# Refining a minibinder against a Brachyspira rhamnan synthesis F family protein

The starting design is a 92-residue minibinder that lays its first helix across a largely aromatic face of the target, a rhamnan synthesis F family protein from Brachyspira.

Target sequence, possibly a single domain: MKRLAIFAGYDKDNIIDDYVVYYIKELKKVADIVYVCNCNMLESELDKISSYCIHIINGRHGEYDFGSYKRGFIYVRNNKIIFDYDYLLLCNDSNFGPFIPFENMF

Starting binder: SEIKRRAKKLSELLTYIAEFYLESGIDPEIYLIISNKNQVLKITFFRKNGKIRFILEQLKGDEKGNVKVLKREEVDKDSLFDALEEVFEELQ

Modelled complex:
């Protein structure tokens, strides 16, 4: 069973907070990750997570987290990546770390 | 309202994703959306008589990592928006 996560990121100061790095490290244990942010994230901040992600889409699009999910999905659809996966996860950094162990959700 | 707008955008996105998967001949998938509280909205979909059906489960974790299903409901595409609006009202 292969899982793909589309992670919607946002930070008003264009940084990736430590709790987000932790979340992505834990998420990588159960899924491949496409990180999509709705801001102009600093490249040095993206370096904190780039080794855990299969793709990163950076740049403000102005459409909230659903706009990020859509852009991530269009990317994996157009590059025919989505066919490699059985599960799609839609995650964001706004309100959560993982409150439920990921393995208990599947 | 903001809840109505969020429910509409999510219903459109889920419908788009589900239709793509099912038209591609891929088996029904589980989608997980991390909610605003210690709850998760788990969404699965499948085809029944050529139409897409969604199962919505509101999950809550305890401090030990155990999972409880607070609510489970099966809806069709036409009812998805209303169901999601209710979910978001309960999560606010």
């Amino acid at each position: 069973m292969k899982r793909l996560a589309i992670f919607a990121g946002y930070d008003k100061d264009n940084i990736i907070d430590d709790y987000v790095v932790y979340y992505i490290k834990e998420l990588k244990k159960v899924a491949d990750i496409v990180y999509v942010c709705n801001c102009n994230m600093l490249e040095s901040e993206l370096d904190k997570i780039s080794s855990y992600c299969i793709h990163i889409i950076n740049g403000r699009h102005g459409e909230y987290d659903f706009g990020s999910y859509k852009r991530g999905f269009i990317y994996v659809r157009n590059n025919k990546i989505i066919f490699d996966y059985d599960y799609l996860l839609l995650c964001n950094d706004s309100n959560f770390g993982p409150f439920i162990p990921f393995e208990n959700m599947f | 309202s903001e809840i109505k707008r969020r429910a509409k955008k999510l219903s459109e996105l889920l419908t788009y994703i589900a239709e793509f998967y099912l038209e591609s001949g891929i088996d029904p998938e589980i989608y997980l959306i991390i909610s605003n509280k210690n709850q998760v909205l788990k969404i699965t979909f499948f085809r029944k008589n050529g139409k897409i059906r969604f199962i919505l489960e509101q999950l809550k974790g305890d401090e030990k990592g155990n999972v409880k299903v607070l609510k489970r409901e099966e809806v069709d595409k036409d009812s998805l928006f209303d169901a999601l609006e209710e979910v978001f009202e309960e999560l606010q």

Along that helix, binder Lys9 and Leu10 meet target Phe66, while binder Tyr16, Ile17, Phe20 and Tyr21 gather around target Phe73. Elsewhere, binder strands and a loop reach target Phe99, Asn104 and Met105. All structures and binding outcomes here are computed from modelled interfaces, not measured.

## 1. Arginine 5 to lysine

Given lysine at binder position 5, the variant is expected to bind about as well as the starting design. Arg5, in the first helix, rests on target Tyr64, whereas lysine finds no lasting partner. Binder Ser35 picks up target Asn95, but the replacement is not kept.

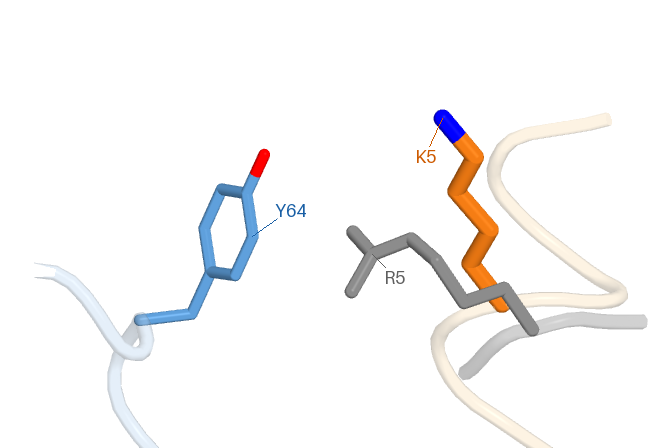
Arginine 5 to lysine, with the old side chain in gray, the new one in orange and target Tyr64 in blue. The close-ups each come from a single predicted structure, whose polar contacts are dashed; the text goes by what most predictions agree on, which may be fewer bonds.

## 2. Arginine 6 to methionine

Once methionine replaces Arg6, predicted affinity is essentially unchanged. Methionine settles against target Phe66, which arginine only grazes. Binder Lys9 and Leu10 already cover that ring, perhaps leaving little to gain, and Arg6 stays.

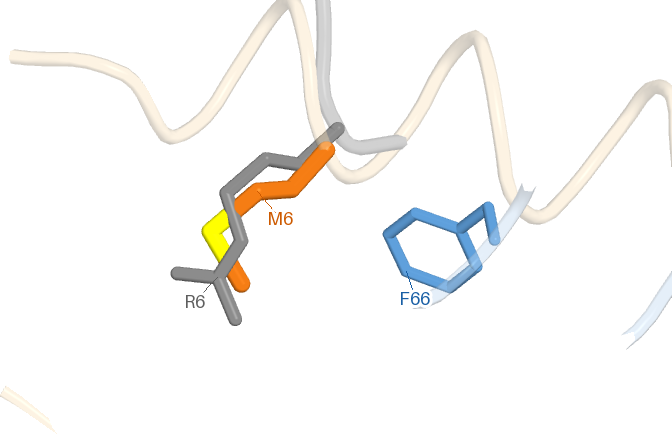
Arginine 6 to methionine, beside target Phe66.

## 3. Asparagine 38 to glycine

All told, the Gly38 variant is predicted to bind more strongly, and it becomes the working design. This loop position gives up its contact with target Phe99, while binder Leu59 and Val67 come to rest on target Met105. Glycine allows backbone angles that other residues find costly, so it may let the nearby strands settle better.

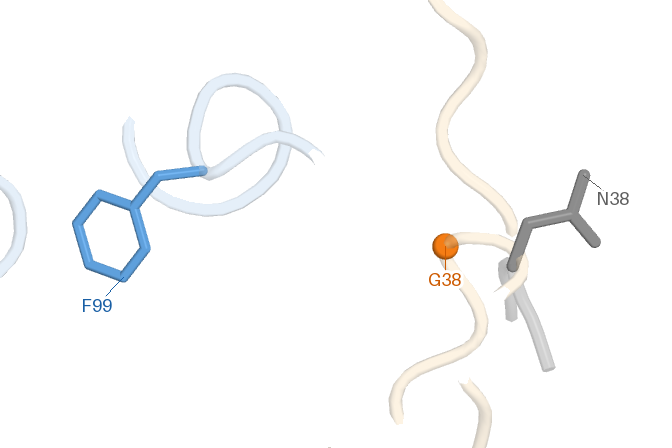
Asparagine 38 to glycine, with target Phe99.

## 4. Isoleucine 30 to methionine

Methionine in place of Ile30 seems inconsequential for predicted binding. Ile30, on the binder's first strand, touches target Leu88 and Leu90, and methionine retains only Leu88. A flexible hydrophobic chain is apparently an adequate substitute, though the working design keeps isoleucine.

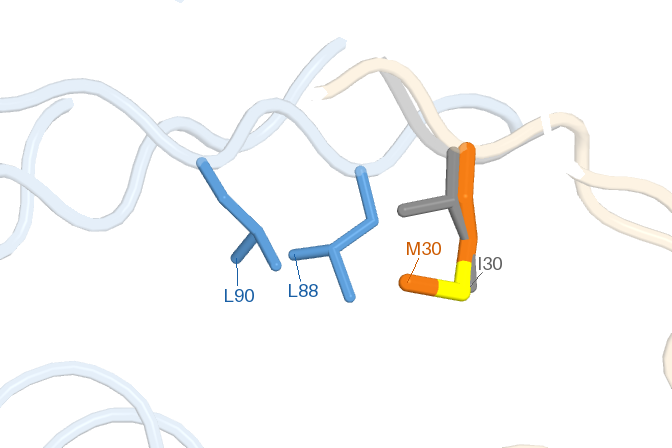
Isoleucine 30 to methionine, with target Leu88 and Leu90.

## 5. Glycine 65 to alanine

In the Ala65 variant, modelled binding is about as strong as in the working design. This fourth-strand position keeps its backbone hydrogen bond to target Asn104 and adds packing against Pro101 and Asn104. Binder Val40 gains target Pro98, but binder Val67 loses Asn104, so the changes may cancel. Gly65 remains.

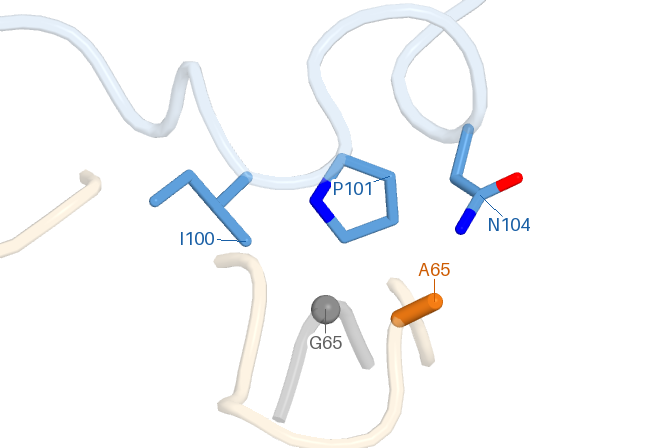
Glycine 65 to alanine, near target Ile100, Pro101 and Asn104.

## 6. Tyrosine 31 to leucine

With leucine in place of Tyr31, predicted binding falls, so tyrosine stays. Both residues pair their backbone with target Leu88 and Leu90, joining the binder's first strand to a target strand, and both touch target Leu89, Met105 and Phe106.

Leucine, however, loses target Tyr87 and the hydrogen bond to the Met105 backbone, and binder Leu59 and Val67 slip off Met105. The ring's reach and its hydroxyl probably supply something that hydrophobicity alone cannot.

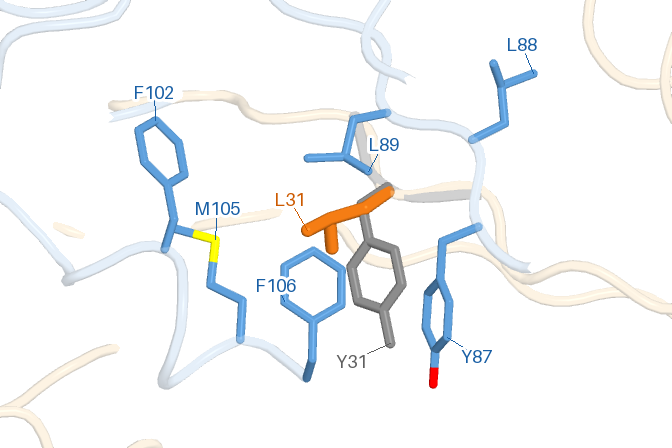
Tyrosine 31 to leucine, among target residues including Tyr87, Leu89, Met105 and Phe106.

## 7. Leucine 32 to isoleucine

Given isoleucine at position 32, the variant is expected to match the working design. Leu32 reaches from the first strand to target Tyr69 and Leu90, while its isomer meets only Leu90. That Tyr69 contact looks dispensable, but the replacement is not carried forward.

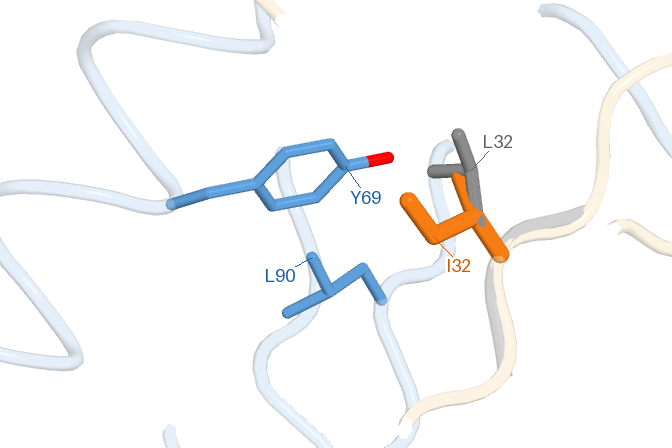
Leucine 32 to isoleucine, with target Tyr69 and Leu90.

## 8. Isoleucine 30 to proline

Once proline replaces Ile30, computed affinity is far lower, and the replacement is dropped. Proline loses target Leu90 and only brushes Leu88. Binder Glu29 also loses its backbone hydrogen bond with target Leu88, and binder Ile33 and Leu59 leave target Cys91 and Met105, respectively. Proline restricts the backbone and lacks an amide hydrogen, so it likely distorts the strand pairing.

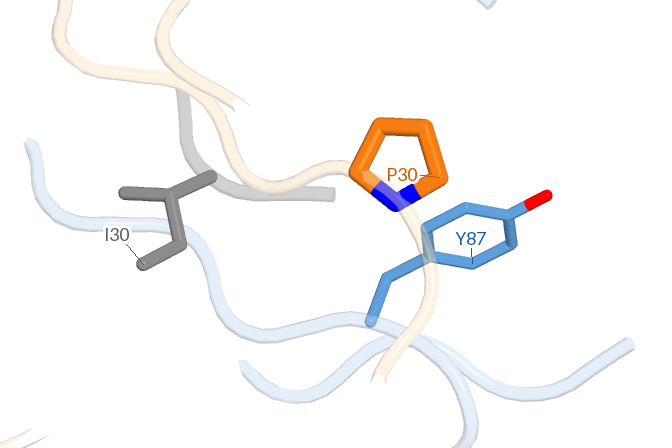
Isoleucine 30 to proline near target Tyr87, with the old binder superimposed on the new pose.

## 9. Glutamate 63 to glutamine

Overall, the Gln63 variant is predicted to bind much as before. Neither side chain holds a steady contact with the target from this loop, which probably explains why removing the charge matters little. Glu63 stays.

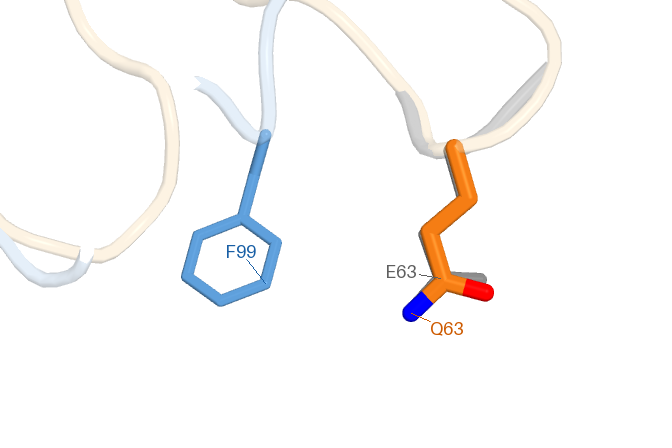
Glutamate 63 to glutamine, with target Phe99.

## 10. Valine 67 to isoleucine

Isoleucine at position 67 appears to make little difference to modelled binding. Both residues lie against target Asn104 and Met105 from the fourth strand. The extra carbon finds no new partner, and valine is retained.

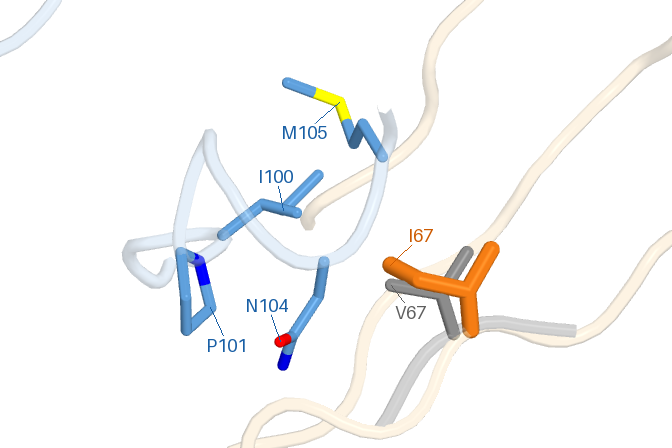
Valine 67 to isoleucine, with target Ile100, Pro101, Asn104 and Met105.

## 11. Tyrosine 16 to tryptophan

In the Trp16 variant, predicted binding is stronger, so tryptophan joins Gly38 in the working design. Tyrosine at this helix position touches target Phe73 and Ile74 and hydrogen-bonds to Arg77. Tryptophan keeps that packing, gives up the hydrogen bond and adds target Lys70.

Its broader ring can cover the hydrocarbon part of a lysine. That may outweigh both the missing bond and the contacts lost elsewhere, between binder Ile17 and target Leu88 and between binder Leu59 and target Met105.

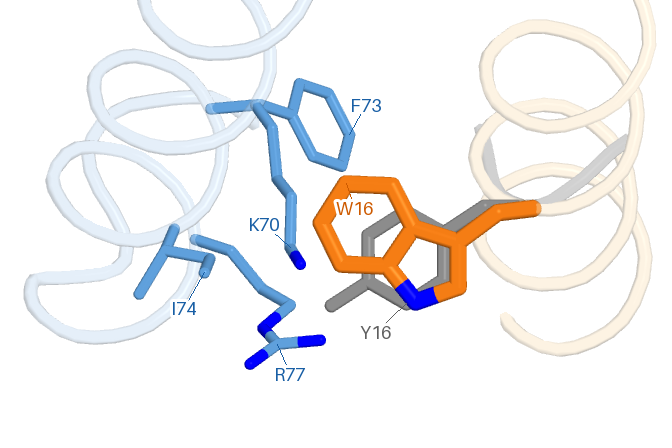
Tyrosine 16 to tryptophan, with target Lys70, Phe73, Ile74 and Arg77.

## 12. Arginine 5 to leucine

With leucine in place of Arg5, computed binding stays level, and arginine is kept. Like lysine earlier, leucine lets go of target Tyr64, suggesting that this contact contributes little. Binder Ile17 and Leu59 regain target Leu88 and Met105, respectively, without a net benefit.

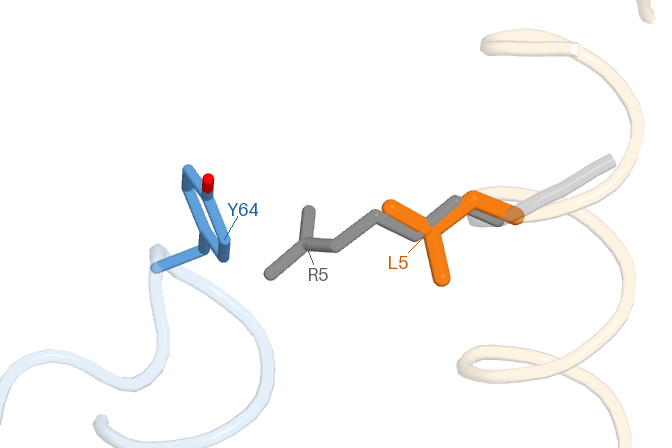
Arginine 5 to leucine, with target Tyr64.

## 13. Isoleucine 17 to methionine

Given methionine at position 17, the variant is expected to surpass the working design, and it is carried forward. Ile17 currently touches only target Phe73, whereas methionine spans from that helical residue to Leu88 on the target strand. Binder Arg5 meanwhile loses target Tyr64. Since isoleucine also reaches Leu88 in some designs, the gain may reflect how comfortably a longer, unbranched chain fits there.

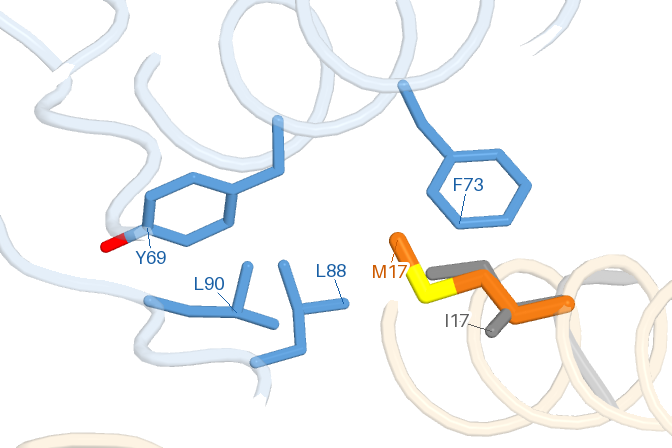
Isoleucine 17 to methionine, among target Tyr69, Phe73, Leu88 and Leu90.

## 14. Isoleucine 34 to glutamine

Once glutamine replaces Ile34, predicted affinity is about the same. Either loop residue merely skims target Asn95, so polarity seems to matter little here. Binder Arg5 returns to target Tyr64, but Ile34 stays.

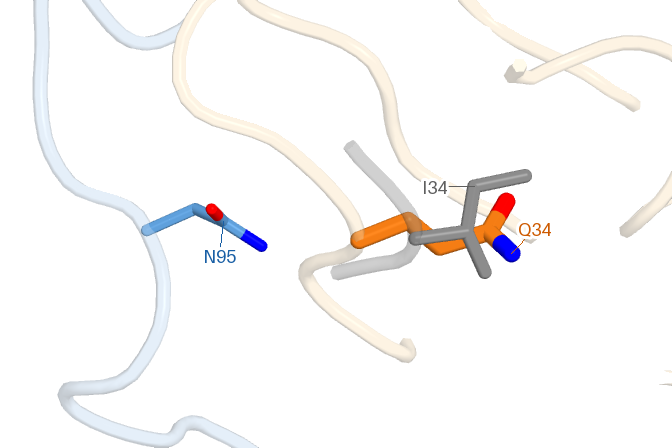
Isoleucine 34 to glutamine, beside target Asn95.

## 15. Serine 24 to lysine

On balance, the Lys24 variant is predicted to bind no differently. Lysine extends from the first helix onto target Phe83, which serine hardly reaches. Binder Phe20 and Ile26 already engage that ring, so more coverage may be redundant. Serine remains.

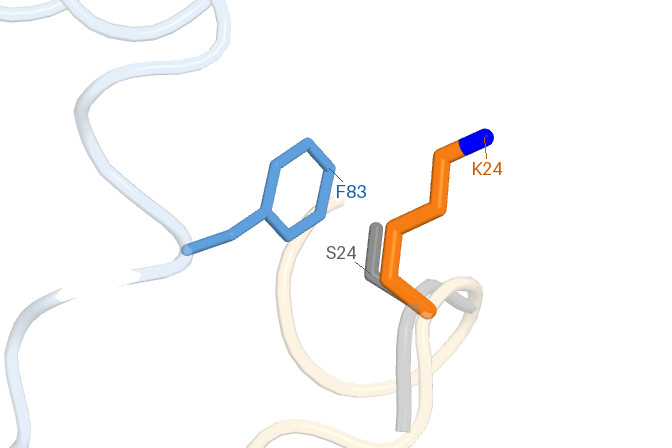
Serine 24 to lysine, beside target Phe83.

## 16. Isoleucine 30 to phenylalanine

Phenylalanine at position 30 appears highly unfavorable to predicted binding and is discarded. It keeps target Leu88 and loses Leu90, while binder Asn36 gains target Phe96. Methionine loses Leu90 too without a penalty, so the contacts alone do not explain the drop. A bulky, rigid ring may fit poorly beside the paired strands.

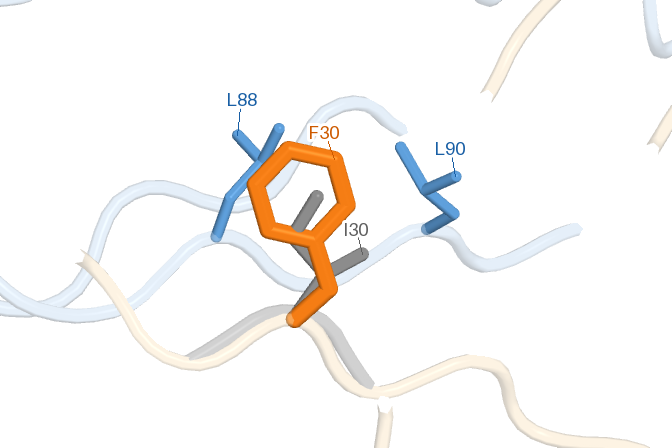
Isoleucine 30 to phenylalanine, with target Leu88 and Leu90.

## 17. Methionine 17 to valine

In the Val17 variant, modelled binding is weaker than in the working design, so methionine stays. Valine holds target Phe73 but no longer reaches Leu88. Like isoleucine, it is shorter than methionine and branches next to the backbone, which probably suits both this gap and the helix less well.

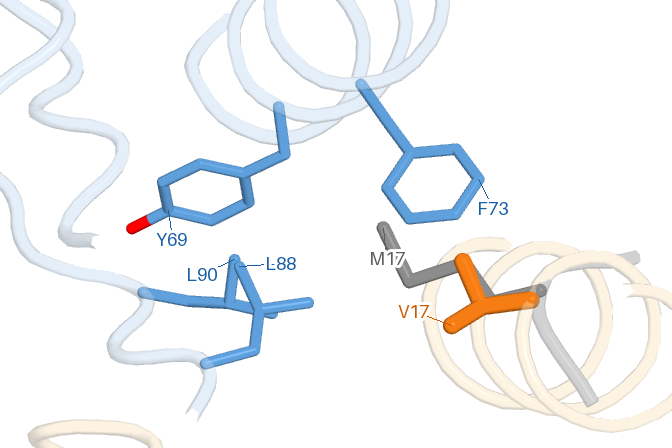
Methionine 17 to valine, among target Tyr69, Phe73, Leu88 and Leu90.

## What this target wants from a binder

The best design combines asparagine 38 to glycine, tyrosine 16 to tryptophan and isoleucine 17 to methionine, and is predicted to bind far better than the start.

Final binder: SEIKRRAKKLSELLTWMAEFYLESGIDPEIYLIISNKGQVLKITFFRKNGKIRFILEQLKGDEKGNVKVLKREEVDKDSLFDALEEVFEELQ

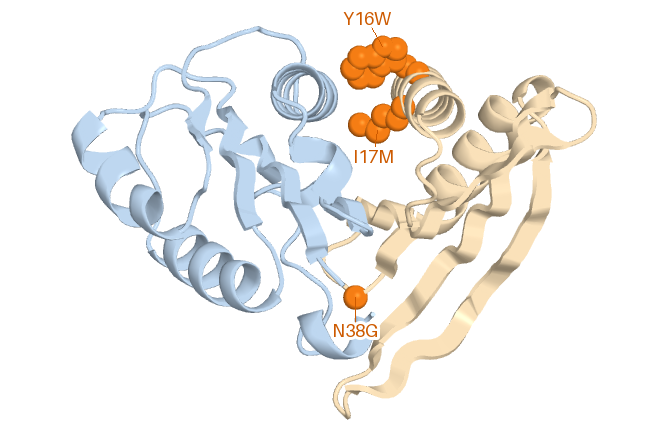
The final complex, with the target in pale blue, the binder in pale orange and side chains that differ from the start as orange spheres.

The predictions favor a hydrophobic helix face beside a paired strand, an interface that is modelled with confidence. On the helix, binder Trp16, Met17, Phe20 and Tyr21 surround target Phe73. Position 16 does best with a broad aromatic ring, and position 17 with a long, flexible hydrophobic chain that reaches target Leu88.

Binder residues 29 to 33 form backbone hydrogen bonds with target Asp86, Leu88 and Leu90. Here the predictions favor isoleucine or methionine at binder position 30 and tyrosine at 31, along with glycine at 38 in the following loop. Extra contact with already covered target rings, such as Phe66 and Phe83, brings no clear predicted gain. The replacements to avoid are valine at 17, leucine at 31 and, above all, proline or phenylalanine at 30.